The starting design is a 93-residue helical minibinder that lies across a mostly helical face of its target, a DUF3263 domain-containing protein from Micrococcaceae.

Target sequence: MNGSERGSMAGLSDIDQQMLEFEKRSWHYAGAKDRDISDTFGMTPTRYYQKLARLITTEQAYAYDPMLVERLLQSRSTMHRAEGMAS

Starting design: SEEGNVVTDEMLEELLEILKKKAPPEEARRIVRGFVAIPSPDEKLKKVQLILLKFPFSEEDQRFLDRLKEILRRQIEAALRREARGGRRARRA

Folding the sequences together gives this model.
Amino acid sequence: MNGSERGSMAGLSDIDQQMLEFEKRSWHYAGAKDRDISDTFGMTPTRYYQKLARLITTEQAYAYDPMLVERLLQSRSTMHRAEGMAS
Amino acid sequence: SEEGNVVTDEMLEELLEILKKKAPPEEARRIVRGFVAIPSPDEKLKKVQLILLKFPFSEEDQRFLDRLKEILRRQIEAALRREARGGRRARRA
Repeated sequence: MNGSERGSMAGLSDIDQQMLEFEKRSWHYAGAKDRDISDTFGMTPTRYYQKLARLITTEQAYAYDPMLVERLLQSRSTMHRAEGMAS
Repeated sequence: SEEGNVVTDEMLEELLEILKKKAPPEEARRIVRGFVAIPSPDEKLKKVQLILLKFPFSEEDQRFLDRLKEILRRQIEAALRREARGGRRARRA
């Protein structure tokens, strides 16, 4: 019985951590980010964002970098709130 | 022209239908309206990234969103090429 080796970062896989670190960087153009996503992660940018969306709702991602996760969650909420709400 | 550098009304209708699977119709319409109102293709691309960050999509719908993003990337590249030419004009004269 070989206990789980992958519990090292409280359930964050290596790719999860790479995605969070990647999101700390800045790109002058969003298209450049999409190309780098494809090159770095070997998946389409759309699939990347879908995985990121699920990742940033986890307790593990929040514990890893709460400021980053809050920023990402707020950016998608601001898109939704600011256009349709009283504020 | 037929370069694939234009977001067509048909693509906007498809975006709306995709979003209606994930959000109430009024919200979906508001998101598409906001997307259309953005003049910068780079900001439109950021908007698509935010949409993808908020809603889960099927693989087929993800393929559509990838195509939309590719069109926007081409628009960004075209705008950069125009800017580079305009900037050089003043110095070369």

The binder's third helix supplies much of the interface. At one end, D42 meets the target loop around Y29 and A30. Further along, Q49 hydrogen-bonds to target D34 and Y49, while the binder's L52 and L53 rest against the target's helices. The following loop and the fourth helix add contacts around target T46 and Q50, and the second helix reaches target H80.

Every effect on binding described here comes from scoring a computed structure, with nothing measured in an experiment. Each variant is built on the running best and compared with it. Residues belong to the binder unless marked as the target's.

## Variant 1: L65→F and R89→G

With L65→F and R89→G, both in the fourth helix, predicted affinity rises. Neither original residue has a steady target contact. F65 now grazes target T46, G89 stays clear, and D42 gains packing on target A30 and a hydrogen bond to the backbone of target G31. The larger ring may adjust how the binder sits, but neither swap can be credited alone. Both carry forward.

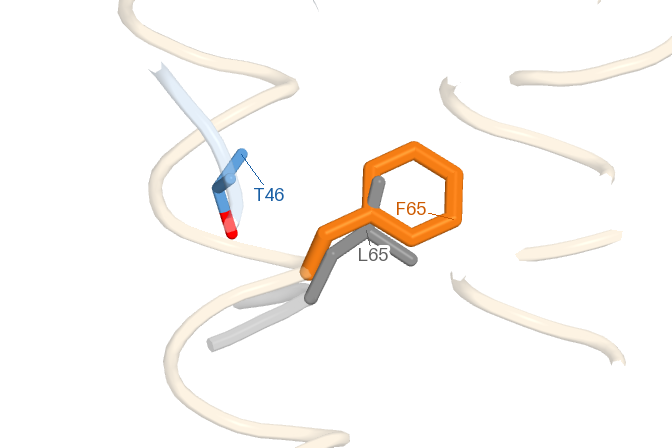
L65→F beside target T46, with the old side chain in gray, the new one in orange and target residues in blue. The close-ups each come from a single predicted structure, whose polar contacts are dashed; the description keeps to bonds found in a majority of the models.

## Variant 2: F65→D

F65→D makes a far poorer predicted binder. The phenylalanine only brushes target T46, yet with aspartate the binder has no reliable placement. So light a contact hardly explains the loss; perhaps a charge here unsettles the binder's own packing.

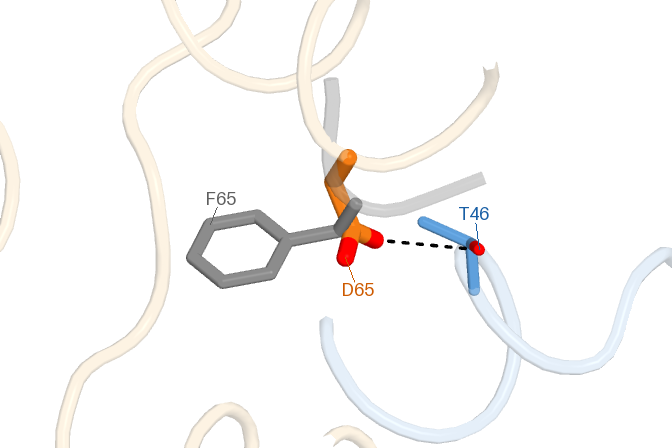
F65→D next to target T46.

## Variant 3: L52→M

After L52→M in the third helix, the modelled interface deteriorates sharply. Leucine fits against target T46, Y49 and Q50, and its backbone hydrogen-bonds to that glutamine. The methionine variant cannot be placed with confidence. Both side chains are hydrophobic, which suggests that leucine's compact, branched shape matters.

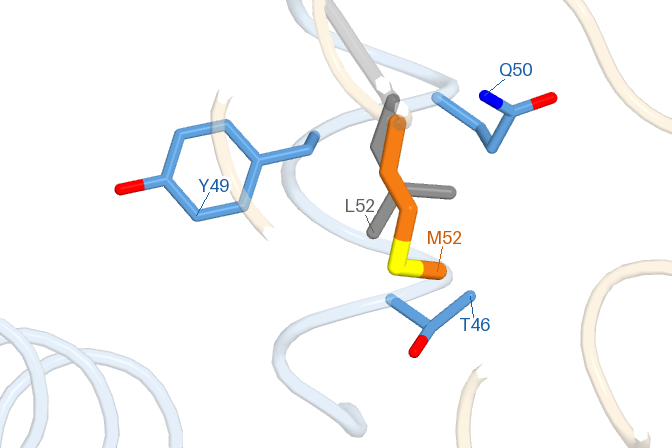
L52→M laid onto the earlier design's pose, with target T46, Y49 and Q50.

## Variant 4: L50→Q

L50→Q leaves predicted affinity about level. Leucine lies against target S75 and M79, whereas glutamine only skims them and target T78. Hydrogen bonds from K47 to the backbone of target M79 and from the L53 backbone to target R76 also disappear. These contacts seem dispensable, though the running best keeps L50.

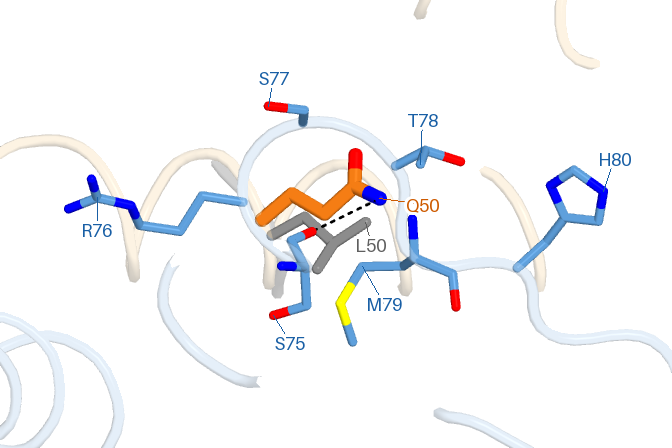
L50→Q alongside the target stretch from S75 to H80.

## Variant 5: Q49→L

The Q49→L variant is far inferior by the score. Glutamine hydrogen-bonds to target D34, Y49 and the A30 backbone, and also leans on the tyrosine. With leucine, no dependable binding arrangement emerges, probably because its side chain can form none of those bonds.

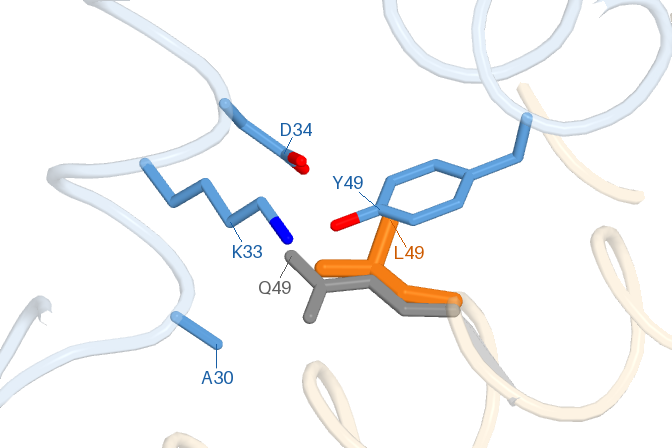
Q49→L overlaid on the earlier pose, among target A30, K33, D34 and Y49.

## Variant 6: D42→E and L52→K

Predicted affinity falls steeply when D42→E is paired with L52→K. D42 normally hydrogen-bonds to the target backbone at A30 and G31, while L52 nestles by target Y49; this variant's position is uncertain. Glutamate may overreach, and lysine brings charge to a packing site, but their effects cannot be separated.

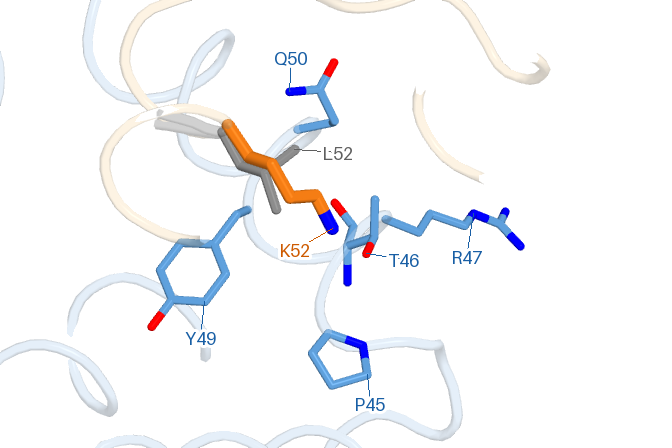
L52→K overlaid on the earlier pose, near target T46, Y49 and Q50.

## Variant 7: Q62→N

Q62→N, in the fourth helix, scores about the same as the running best and is not kept. Asparagine sits against target T46 and Q50 as glutamine does, so the shorter amide appears to be enough.

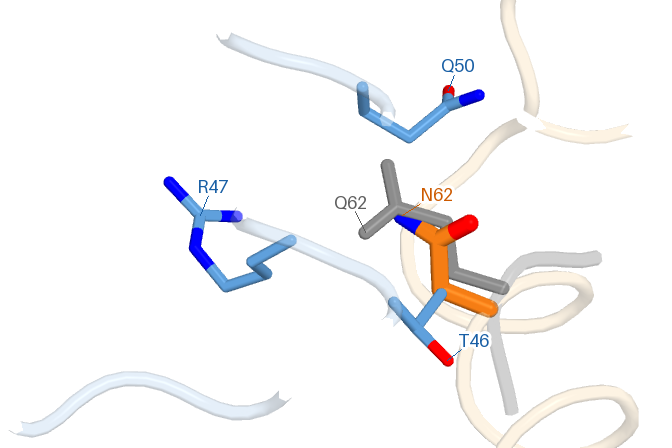
Q62→N with target T46, R47 and Q50.

## Variant 8: Q49→E and P56→Q

Together, Q49→E and P56→Q give a much poorer predicted binder. No trustworthy pose remains to compare with Q49's hydrogen bonds or P56's faint touch on target Q50. Glutamate lacks glutamine's hydrogen-bond donor and would put negative charge beside target D34. That is a plausible cause, although the loop swap could contribute.

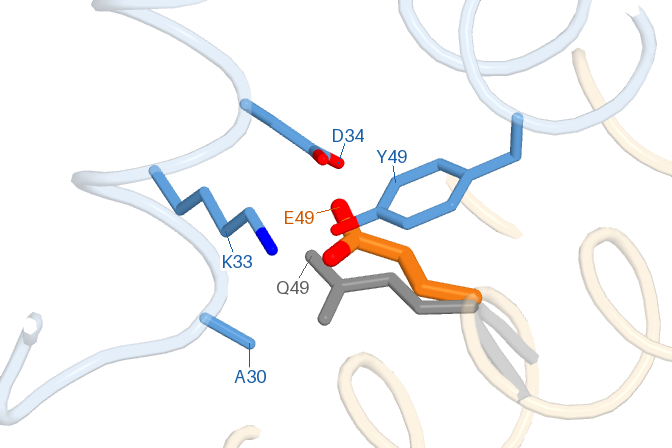
Q49→E placed on the earlier pose, with target A30, K33, D34 and Y49.

## Variant 9: D42→Y and Q49→W

With D42→Y and Q49→W, the modelled interface deteriorates badly. Both original side chains hydrogen-bond to the backbone of target A30, and the variant finds no convincing fit. Large aromatic rings probably suit this polar patch poorly, though either swap might be responsible.

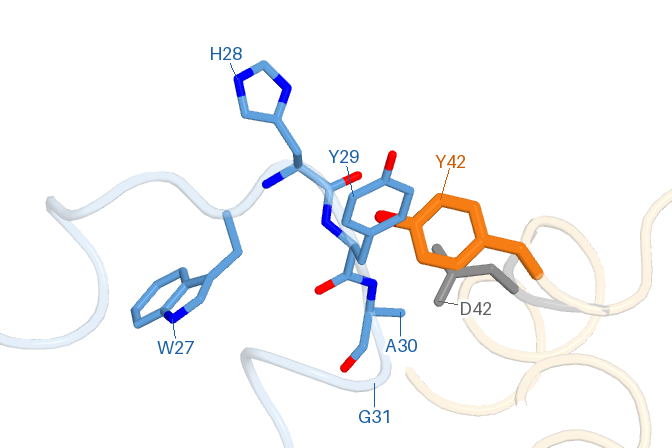
D42→Y placed on the earlier pose, beside target W27 through G31.

## Variant 10: D42→T and K69→R

The combination of D42→T and K69→R is inferior by the score. Threonine only grazes target Y29 and A30, without aspartate's hydrogen bonds. Arginine rests on target P45 in place of lysine's salt bridge to target D34, and Q49 loses its bond to the target A30 backbone. The thinner polar network likely explains the drop, and shows that keeping a charge need not keep a salt bridge.

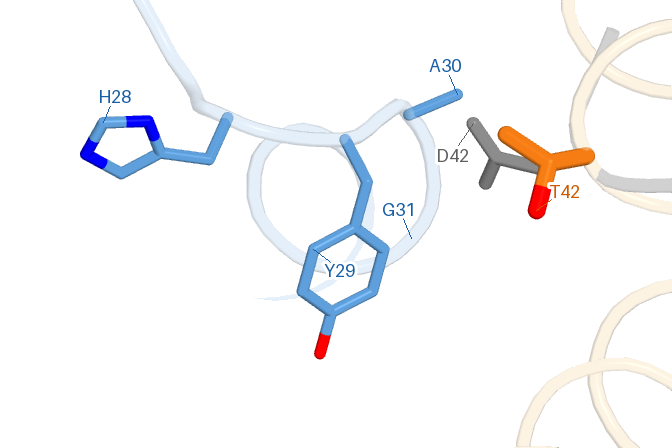
D42→T beside target H28, Y29, A30 and G31.

## Variant 11: G34→A and F57→V

Predicted affinity holds roughly steady with G34→A and F57→V. In the second helix, alanine meets target H80, where glycine had only brushed target E83. In the loop, valine loses the ring's packing on target Q50 but retains the backbone hydrogen bond. K47 switches its hydrogen bonding from the backbone of target M79 to that of target T78 and R81, and L52 loses its packing on target Y49. Gains and losses may cancel, and neither swap is kept.

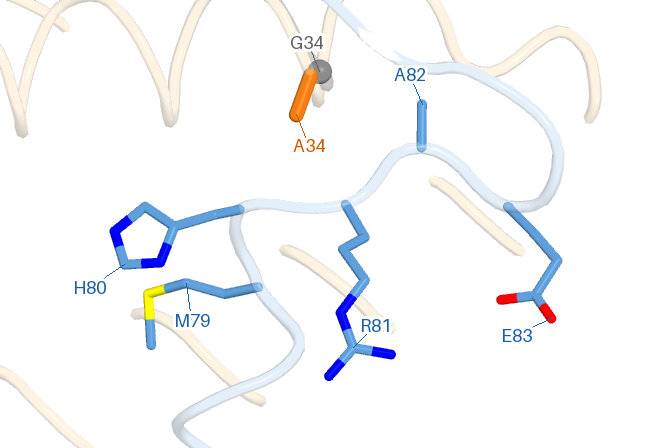
G34→A near target M79 through E83.

## Variant 12: P56→I

P56→I yields a better predicted binder. In the loop after the third helix, proline scarcely reaches target Q50, whereas isoleucine settles against target A53 and R54. Its branched hydrocarbon plausibly suits alanine's methyl group and arginine's nonpolar stem. The gain comes despite losing the hydrogen bonds from K47 to target M79 and from L53 to target R76. I56 joins the running best.

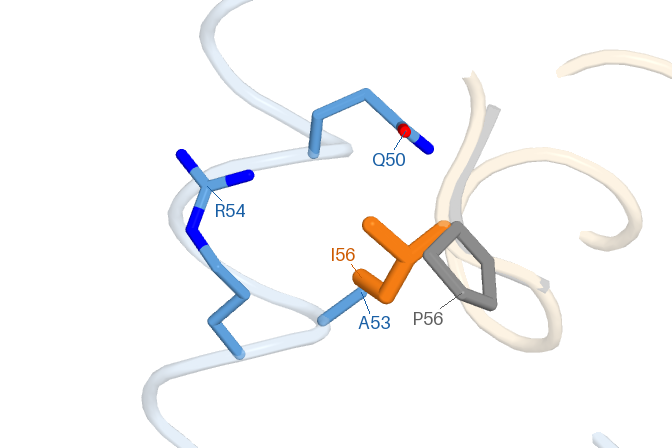
P56→I with target Q50, A53 and R54.

## Variant 13: L53→R

On swapping L53→R, predicted affinity falls a long way. Leucine occupies a largely hydrophobic patch formed by target L52, A53, I56 and R76. Arginine keeps only the contact with target L52 and adds a hydrogen bond to target S75, apparently a poor exchange for the lost packing.

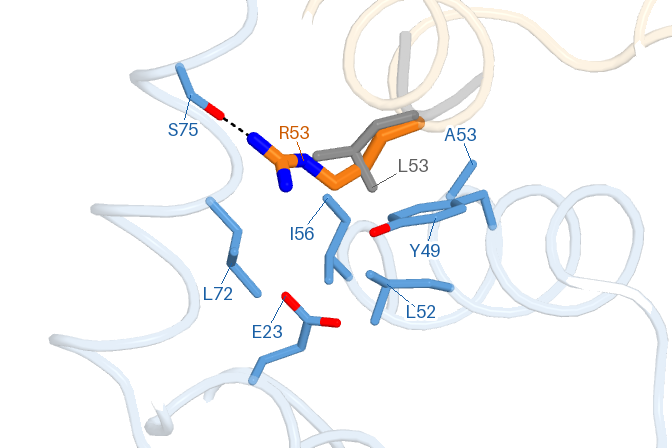
L53→R among target residues including L52, A53, I56 and S75.

## Variant 14: Q62→S

Q62→S makes little difference to the score and is not carried forward. Serine has only a light touch on target T46 and Q50, where glutamine packs, while L50 picks up contact with target S75. Like the asparagine variant, this suggests that position 62 does not need a long side chain.

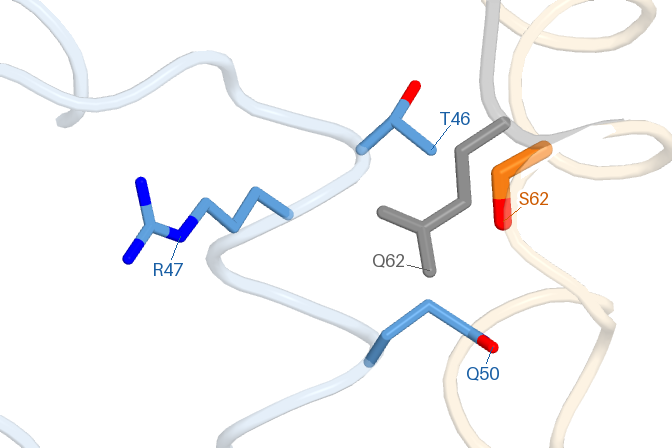
Q62→S beside target T46, R47 and Q50.

## Variant 15: I56→P and A79→E

The variant with I56→P and A79→E is a far poorer predicted binder. It removes the isoleucine that meets target A53 and R54, and its docking becomes uncertain. A79, in the fourth helix, has no steady target contact. Since earlier designs sit on the target with P56, the new glutamate may share the blame, though the contacts do not show how.

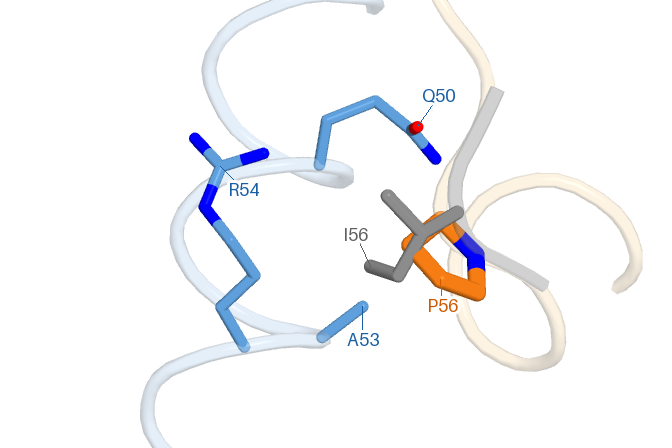
I56→P laid onto the earlier pose, with target Q50, A53 and R54.

## Variant 16: D42→F and L52→F

The modelled interface deteriorates greatly with D42→F and L52→F, leaving no well-defined pose. Phenylalanine cannot reproduce D42's hydrogen bonds to the target loop, and may be too bulky for leucine's place by target Y49. Either change could account for the result.

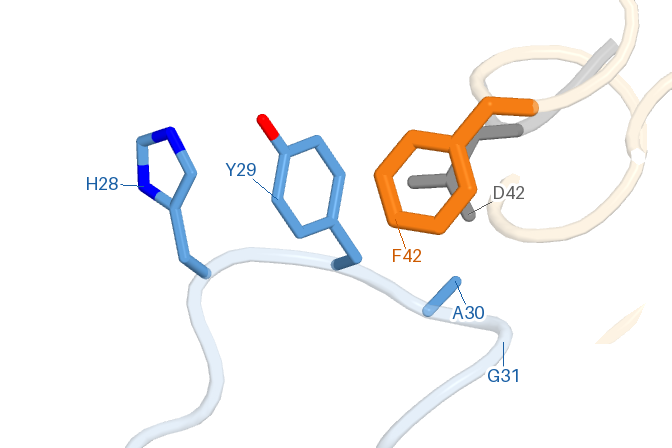
D42→F laid onto the earlier pose, beside target H28 through G31.

## Variant 17: E27→T

With E27→T, predicted affinity is essentially unchanged. This second-helix glutamate only skims target H80 in the running best, and threonine makes no lasting contact, so there seems little to lose. E27 stays.

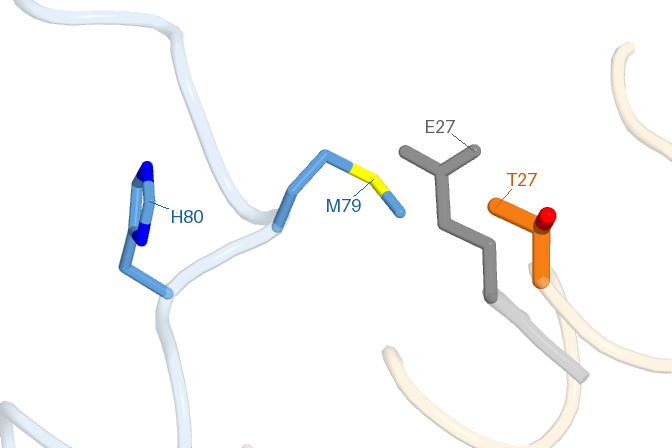
E27→T near target M79 and H80.

## Variant 18: K46→R and L52→F

Pairing K46→R with L52→F is far inferior by the score. Where lysine grazes target A30, arginine presses against it and hydrogen-bonds to the backbone of target H28. Phenylalanine retains contact with target T46 and Y49 and the backbone bond to target Q50, but no longer packs against that glutamine. The methionine result makes position 52 the likelier cause, without clearing R46.

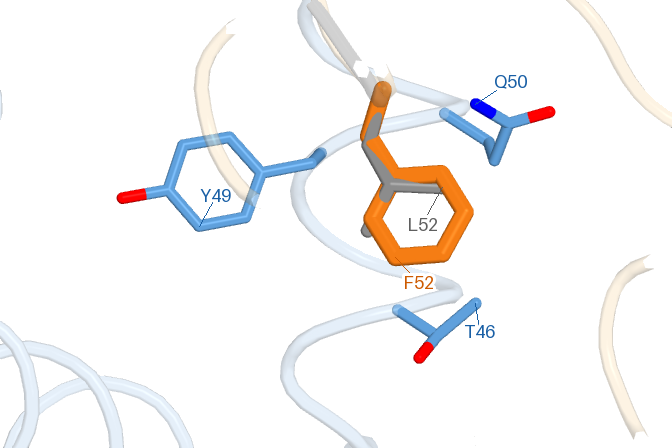
L52→F with target T46, Y49 and Q50.

## What this target wants

The overall best is variant 12, which carries L65→F, R89→G and P56→I. It is a far better predicted binder than the start, and its interface is modelled with confidence.

Final design: SEEGNVVTDEMLEELLEILKKKAPPEEARRIVRGFVAIPSPDEKLKKVQLILLKFIFSEEDQRFFDRLKEILRRQIEAALRREARGGRGARRA

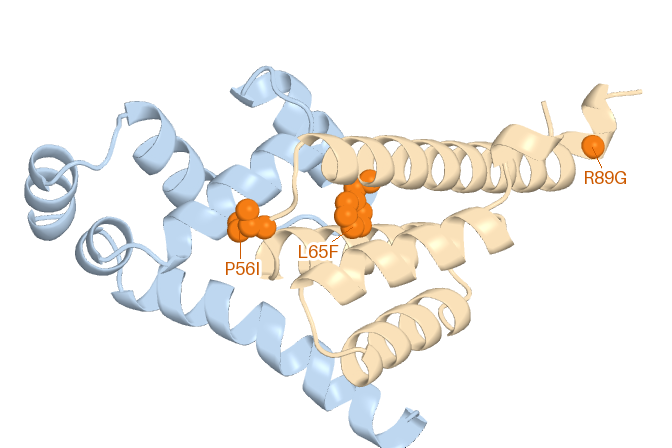
The whole final complex, with the target in pale blue, the binder in pale orange and side chains that differ from the start as orange spheres.

The predictions favor branched hydrophobic side chains against the target's helices: leucine at 52 on target T46, Y49 and Q50, leucine at 53 in the patch around target A53 and I56, and isoleucine at 56 on target A53 and R54. Beside them, they favor glutamine at 49, hydrogen-bonded to target A30, D34 and Y49. Aspartate at 42 and lysine at 69 appear to support that polar network, though their evidence comes from paired swaps, as does the gain with F65 and G89.

Positions 27, 34, 50, 57 and 62 tolerate the swaps tried with little predicted effect. The predictions argue against methionine at 52, leucine at 49, arginine at 53 and aspartate at 65. Less directly, they also disfavor aromatic rings at 42, 49 and 52, and charge at 49 or 52.